Scientist: A tyrosine on one of the target's helices meets the binder with both its ring and a hydrogen bond. It belongs to a UspA-family nucleotide-binding universal stress protein from Loktanella salsilacus.

The target sequence: MITKVMVCFDGSDHAVSALLNAADLAQKYQAALDVATVMHIDMNAIAVGGSAVMIPIHEEEAKANAEAILENAAKLVQEAGYAAPSVHVLRGTPAEAILEHAKLTNADMIVAGRRGYGTLRGMLVGSVSQKLIAHATCPVLIT

The starting 63-residue minibinder: SREAARRLARDVKEVAERNAIDGNSDFILAVPGEDPDAPPVYVNLYLFTDKDGVLTEEIYVIQ

Modelled complex:
Amino acid sequence: MITKVMVCFDGSDHAVSALLNAADLAQKYQAALDVATVMHIDMNAIAVGGSAVMIPIHEEEAKANAEAILENAAKLVQEAGYAAPSVHVLRGTPAEAILEHAKLTNADMIVAGRRGYGTLRGMLVGSVSQKLIAHATCPVLIT
Amino acid sequence: SREAARRLARDVKEVAERNAIDGNSDFILAVPGEDPDAPPVYVNLYLFTDKDGVLTEEIYVIQ
Repeated sequence: MITKVMVCFDGSDHAVSALLNAADLAQKYQAALDVATVMHIDMNAIAVGGSAVMIPIHEEEAKANAEAILENAAKLVQEAGYAAPSVHVLRGTPAEAILEHAKLTNADMIVAGRRGYGTLRGMLVGSVSQKLIAHATCPVLIT
Repeated sequence: SREAARRLARDVKEVAERNAIDGNSDFILAVPGEDPDAPPVYVNLYLFTDKDGVLTEEIYVIQ
């Protein structure tokens, strides 16, 4: 029984197709739609007592960008005629953050866009999507 | 199970057809088995329109 569909959305044009397919599936199952994006945080090395220390920079800007991506995702879903989704900003390494969020929220399905360019009969699957396929404990749909 | 994966693949196919542009859509569906140490069941679906405009699909189950 599918009651929660999680979709990974990075704001790219390729991700819009995955978003709308996920929303359609969620409506078909009368399931909740959860849209997640992984926050990109720049790290910079500085010297402290002769050692290099990694310090996050532009974290507030990265959070604002992630929130804007999710606001646009919610707008796109509702403009297509689907119910408003839940949205979440995730932190950390993309595949690991997505897998952890899916377990914590009991997602019944993960939807993600493919990365790279391929022919109509061949698909290039990005490294994040490959890790989701290999490690998820629920179905993964790459569209 | 393979039956559950096929049922989900049929639902995905219906959605893909509804949202397809010019009849072209593809996807990869990976369904984990009940054994967490076993590889997932893969279902590849390629949707394309032949020269006569007929929607054609190919479904593969790969482990």

How do they fit together?

Colleague: The binder's first helix lies against that tyrosine, Y29, and its neighbours, while its first strand pairs with the target's V140 and I142. Every structure and outcome here is computed, not measured.

Scientist: Take L29M with P32F. The binder's L29 rests on the target's L141, and P32 on its T137, C138 and P139. Gain or loss?

Colleague: A large predicted loss. No reliable binding arrangement emerges. Both changes may disturb the paired strand, but their effects can't be separated.

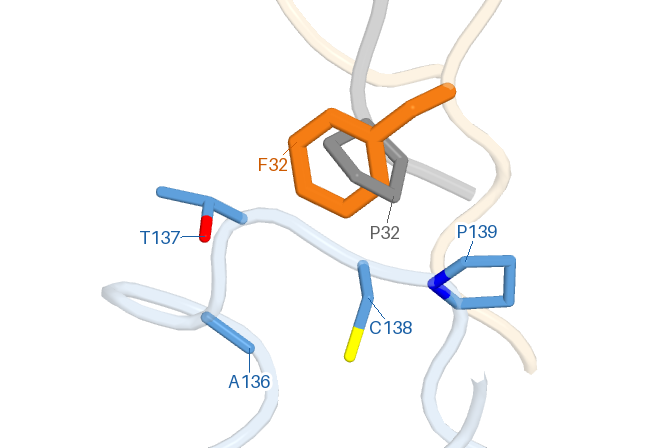
P32F beside the target's A136 to P139, with the old side chain gray, the new one orange and target residues blue. The close-ups each come from a single predicted structure, whose polar contacts are dashed; the text counts only contacts that most of the models share.

Scientist: G33Y replaces a loop glycine with no lasting target contact. Good idea or bad?

Colleague: Good, as predicted affinity rises, and this becomes the baseline. Y33 makes no lasting contact either, so the effect is probably indirect. The binder's N44 and Y46 now reach the target's I133, while Y42 leaves it.

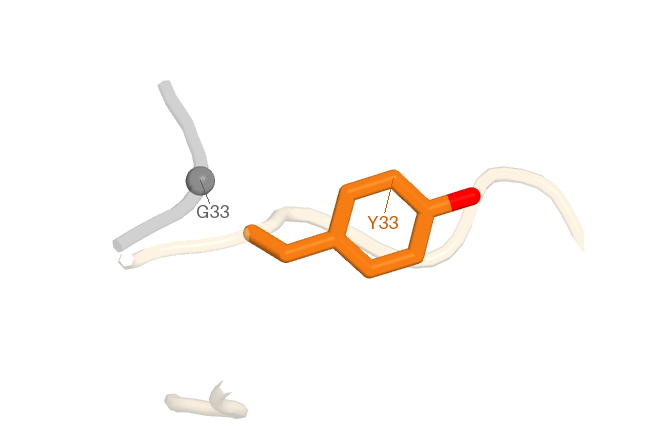
G33Y, with no target residue close enough to draw.

Scientist: V12 sits against the target's L25 and L141, and L29 also touches L141. How do V12R and L29Q affect the favourability of binding?

Colleague: It falls sharply in the prediction, with no dependable complex. Putting charged and polar groups against two leucines is probably costly.

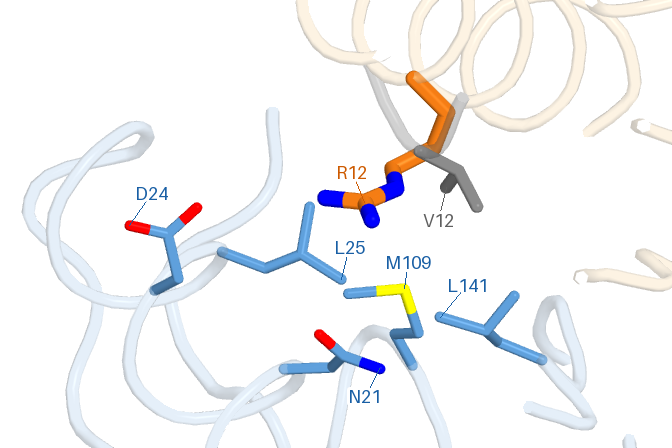
V12R near the target's N21, D24, L25, M109 and L141.

Scientist: R7, in the binder's helix, has no regular contact with the target. Does R7Q make the binder less sticky?

Colleague: Yes, less sticky in the model. Q7 stays clear too, while the binder's F27 loses the target's T143 and I62 loses its A134. Nothing local explains this.

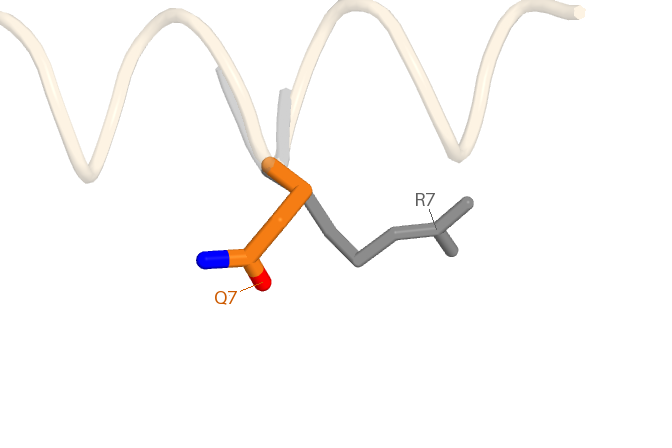
R7Q, with no target residue within drawing range.

Scientist: D11 packs against the target's K28 and Y29, with a salt bridge to the first and a hydrogen bond to the second. Loop residue D26 grazes its R114, I142 and T143. True or false: D11N with D26S boosts affinity.

Colleague: False, predicted affinity drops steeply. N11 keeps the packing and hydrogen bond but loses the salt bridge, and S26 hydrogen-bonds to R114. Removing two negative charges near basic target residues may be the cost.

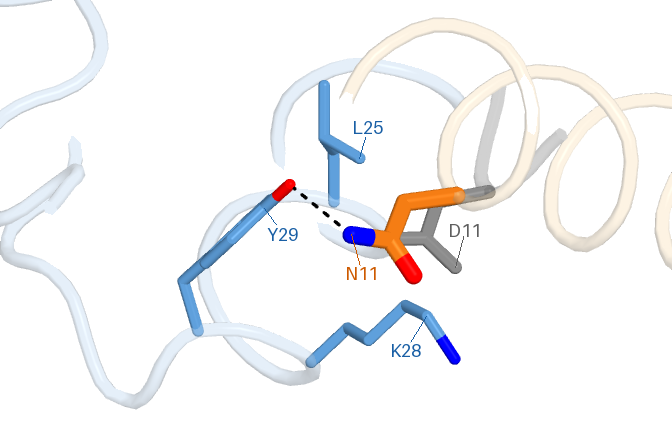
D11N beside the target's L25, K28 and Y29.

Scientist: Now D26Y with P32F, replacing that lightly touching aspartate and the proline against the target's T137 to P139. Gain or loss?

Colleague: A heavy loss, as computed. Y26 reaches the target's M123, but F32 finds no stable contact. The proline's lost fit is a plausible cause, though not an isolated one.

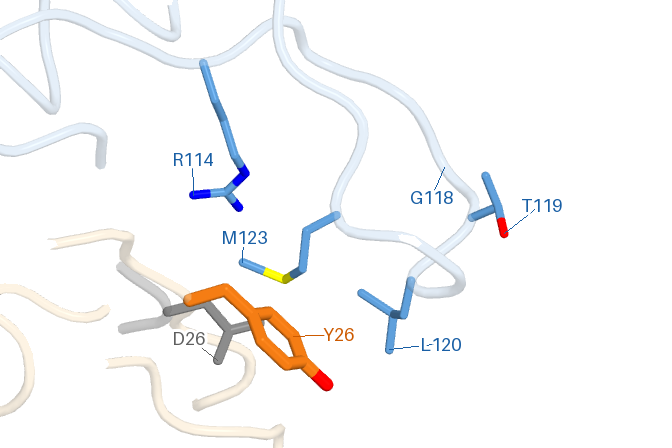
D26Y near the target's R114, G118, T119, L120 and M123.

Scientist: On the binder's strands, I28 packs against the target's L120 and M123, and E58 forms a salt bridge with its R121. Is I28M with E58W a good idea?

Colleague: A bad one, with modelled binding far weaker. M28 keeps the backbone bond to the target's I142 but loses the packing, and W58 holds nothing. Either loss could matter.

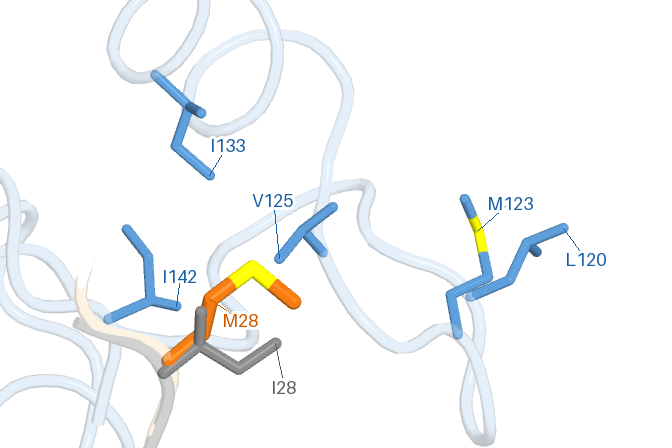
I28M among the target's L120, M123, V125, I133 and I142.

Scientist: V12I adds one carbon against the target's L25 and L141. What happens to the favourability of binding?

Colleague: It is predicted to go down. I12 touches both leucines, but the binder's L29 loses L141 and D11 loses its salt bridge. The space seems too tight for extra bulk.

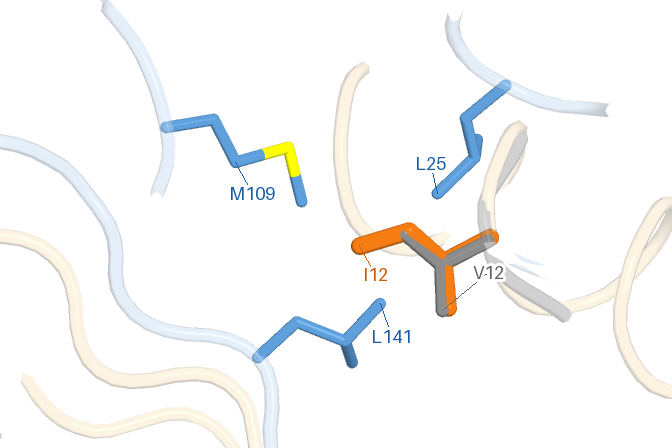
V12I beside the target's L25, M109 and L141.

Scientist: Neither Y42, in a loop, nor I59, on the third strand, keeps a contact with the target. Do Y42D and I59D make the binder less sticky?

Colleague: No, much stickier by prediction, and both join G33Y in the baseline. Neither aspartate engages the target, but the binder's D26 and K51 now pack against the target's M123, and K51 hydrogen-bonds to its G122 backbone. The binder's N44, Y46 and F48 lose contacts. Its sheet may settle differently, though neither change can be credited alone.

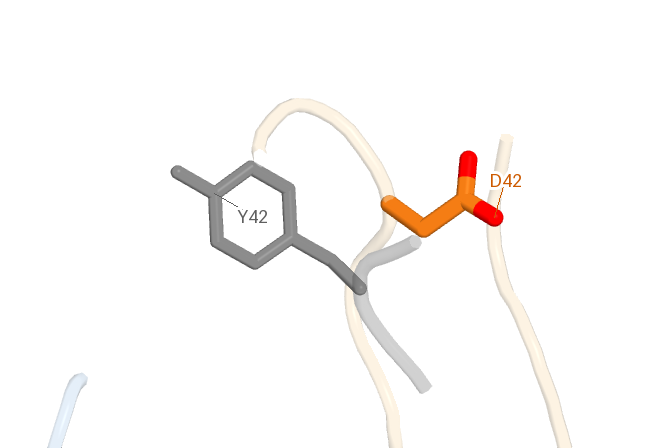
Y42D, with no target residue near enough to show.

Scientist: D11 and E58 form salt bridges with the target's K28 and R121. True or false: D11N with E58R boosts affinity.

Colleague: False, computed affinity goes down. Both bridges vanish, although N11 still holds the target's Y29. R58 makes no lasting contact, perhaps repelled by R121.

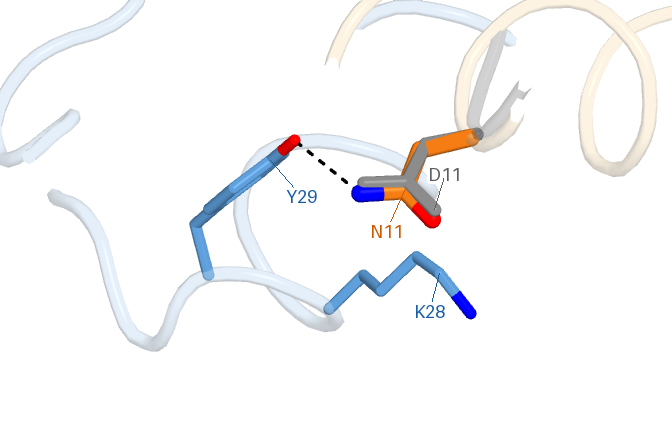
D11N next to the target's K28 and Y29.

Scientist: V15 touches the target's N21, D24 and L25, and F27 lies on its L141 and T143. Are V15I and F27V a gain or a loss?

Colleague: The prediction is a major loss. Both keep their partners, so the contacts explain little. Valine may cover less than the ring did, or isoleucine may crowd the helix.

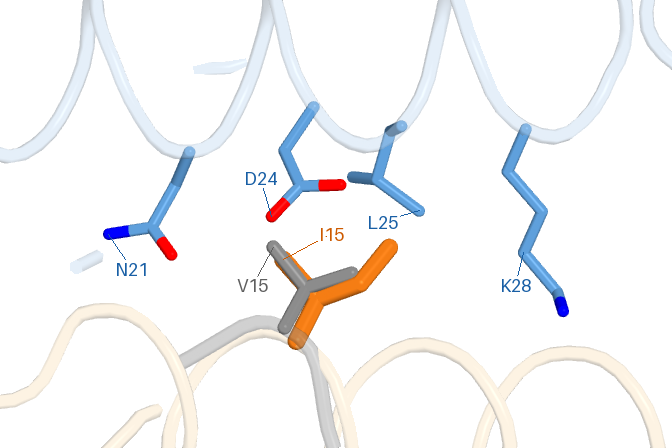
V15I near the target's N21, D24, L25 and K28.

Scientist: What about V15A at that helix contact, with K51T, where the lysine holds the target's G122 backbone and M123? Good idea or bad?

Colleague: Neither, really. Predicted binding holds steady, and the baseline stays. A15 keeps the target's D24 and L25, while T51 only brushes M123. The binder's A16 gains a backbone hydrogen bond to the target's N21, which may compensate.

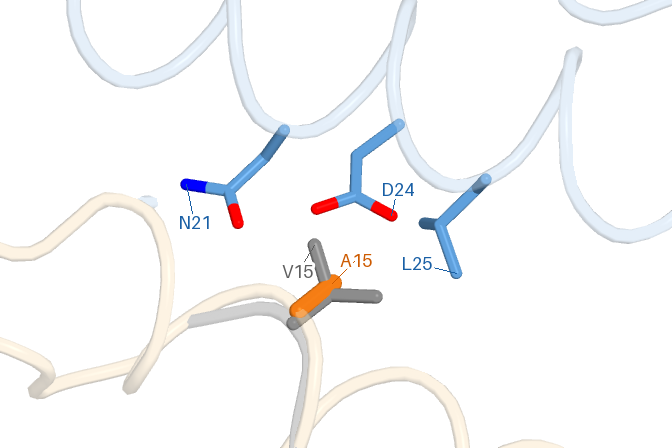
V15A beside the target's N21, D24 and L25.

Scientist: The binder's loop residue N24 hydrogen-bonds to the target's R114. How does N24E affect the favourability of binding?

Colleague: It is essentially unaffected in the model, so the change isn't kept. E24 forms a salt bridge with R114, perhaps worth no more than the hydrogen bond once the charge sheds water.

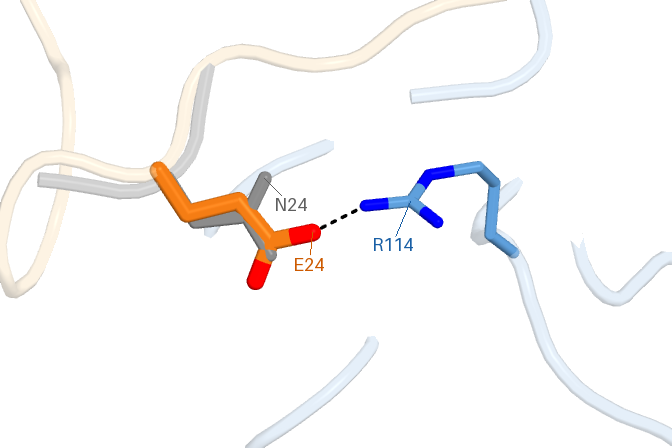
N24E with the target's R114.

Scientist: P32W alone replaces the proline nestled against the target's T137, C138 and P139. Less sticky?

Colleague: Yes, far less, as predicted. W32 gives up all three, instead touching the target's A134 and hydrogen-bonding to its I133 backbone. As with phenylalanine, a large ring seems unable to fit where proline does.

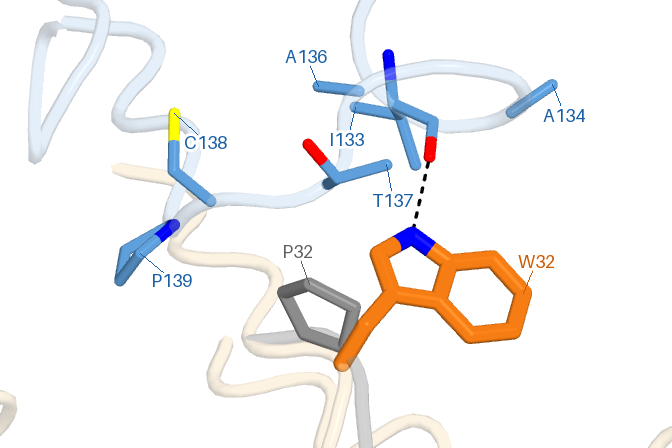
P32W near the target's I133, A134 and A136 to P139.

Scientist: Neither R7 nor loop residue S25 regularly touches the target. True or false: R7Q with S25A boosts affinity.

Colleague: False, expected affinity stays level and the baseline stands. Neither new residue makes contact, and D11's salt bridge lapses. R7Q's earlier cost may depend on the background, or S25A may offset it.

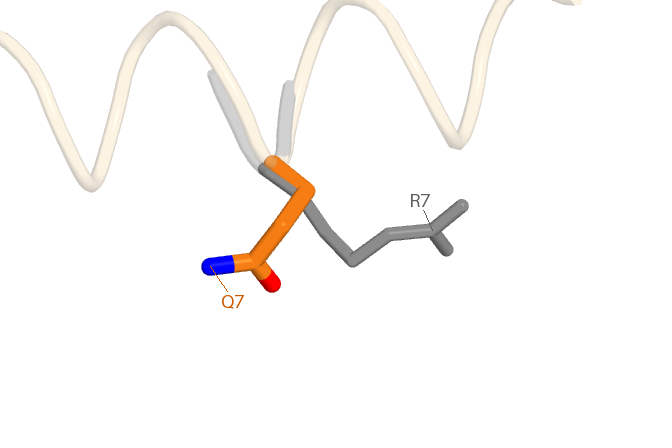
R7Q, with no target residue close enough to appear.

Scientist: A16 skims the target's N21, and T49, on the second strand, touches its M123. Gain or loss for A16S with T49I?

Colleague: A wash in the prediction, so neither is kept. S16 still only skims N21, and I49 adds packing against the target's R121. That contact may be too peripheral to count.

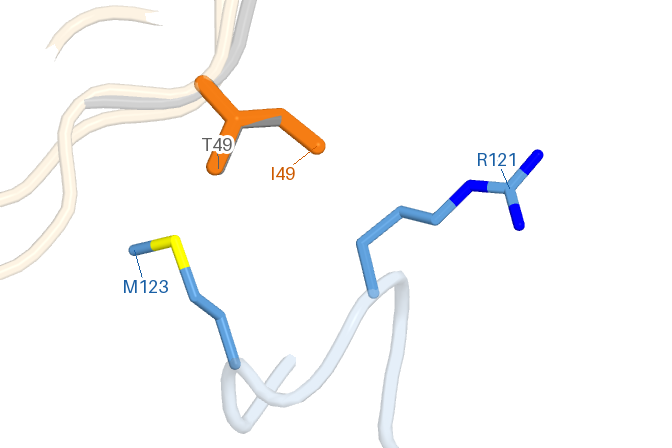
T49I beside the target's R121 and M123.

Scientist: F27A removes the ring lying on the target's L141 and T143. Good idea or bad?

Colleague: Bad, with a steep fall in computed binding. A27 hardly reaches them, and the binder's K51 loses its hold on the target's G122 and M123. The ring appears to be an anchor, consistent with the loss in the design containing F27V.

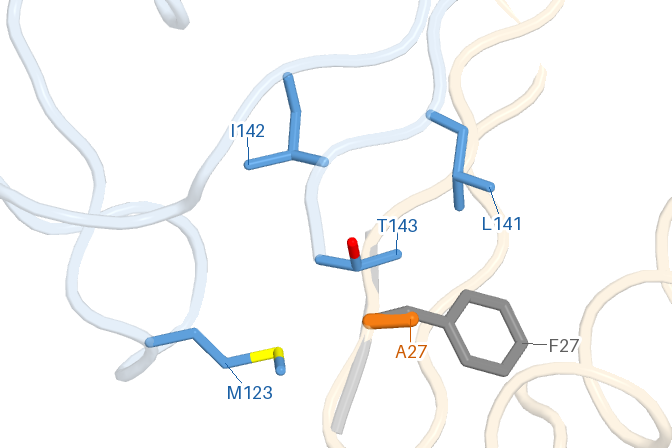
F27A near the target's M123, L141, I142 and T143.

Scientist: Which design comes out best overall?

Colleague: The one carrying G33Y, Y42D and I59D, predicted to bind far better than the start, with a confidently modelled interface.

Its sequence: SREAARRLARDVKEVAERNAIDGNSDFILAVPYEDPDAPPVDVNLYLFTDKDGVLTEEDYVIQ

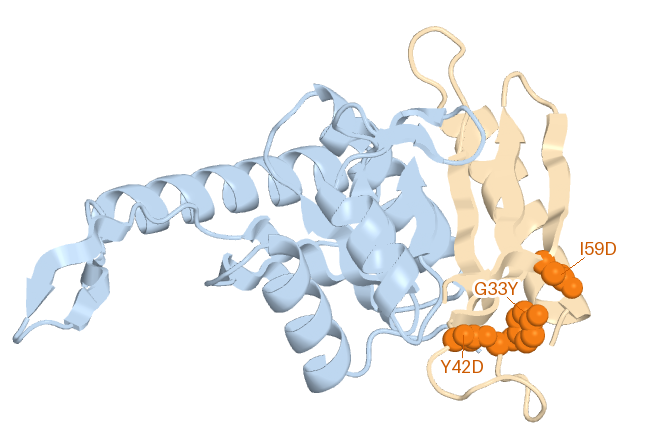
The final complex, with the target pale blue, the binder pale orange and side chains that differ from the start as orange spheres.

Scientist: So what does this target want from a binder?

Colleague: The predictions favour a strand whose I28 and A30 backbones pair with the target's I142 and V140, with snug nonpolar packing around it. Single changes support the binder's large F27 over L141 and T143, compact P32 against T137 to P139, and small V12 against L25 and L141.

Paired changes suggest, less firmly, keeping the binder's I28 and L29, and acidic residues at 11 and 58 facing the target's K28 and R121. The gains come from positions without lasting target contact, while extra contacts at 24 and 49 bring no clear benefit. The predictions argue against shrinking the ring at 27, adding bulk at 12 or 32, and putting polar groups against the target's leucines.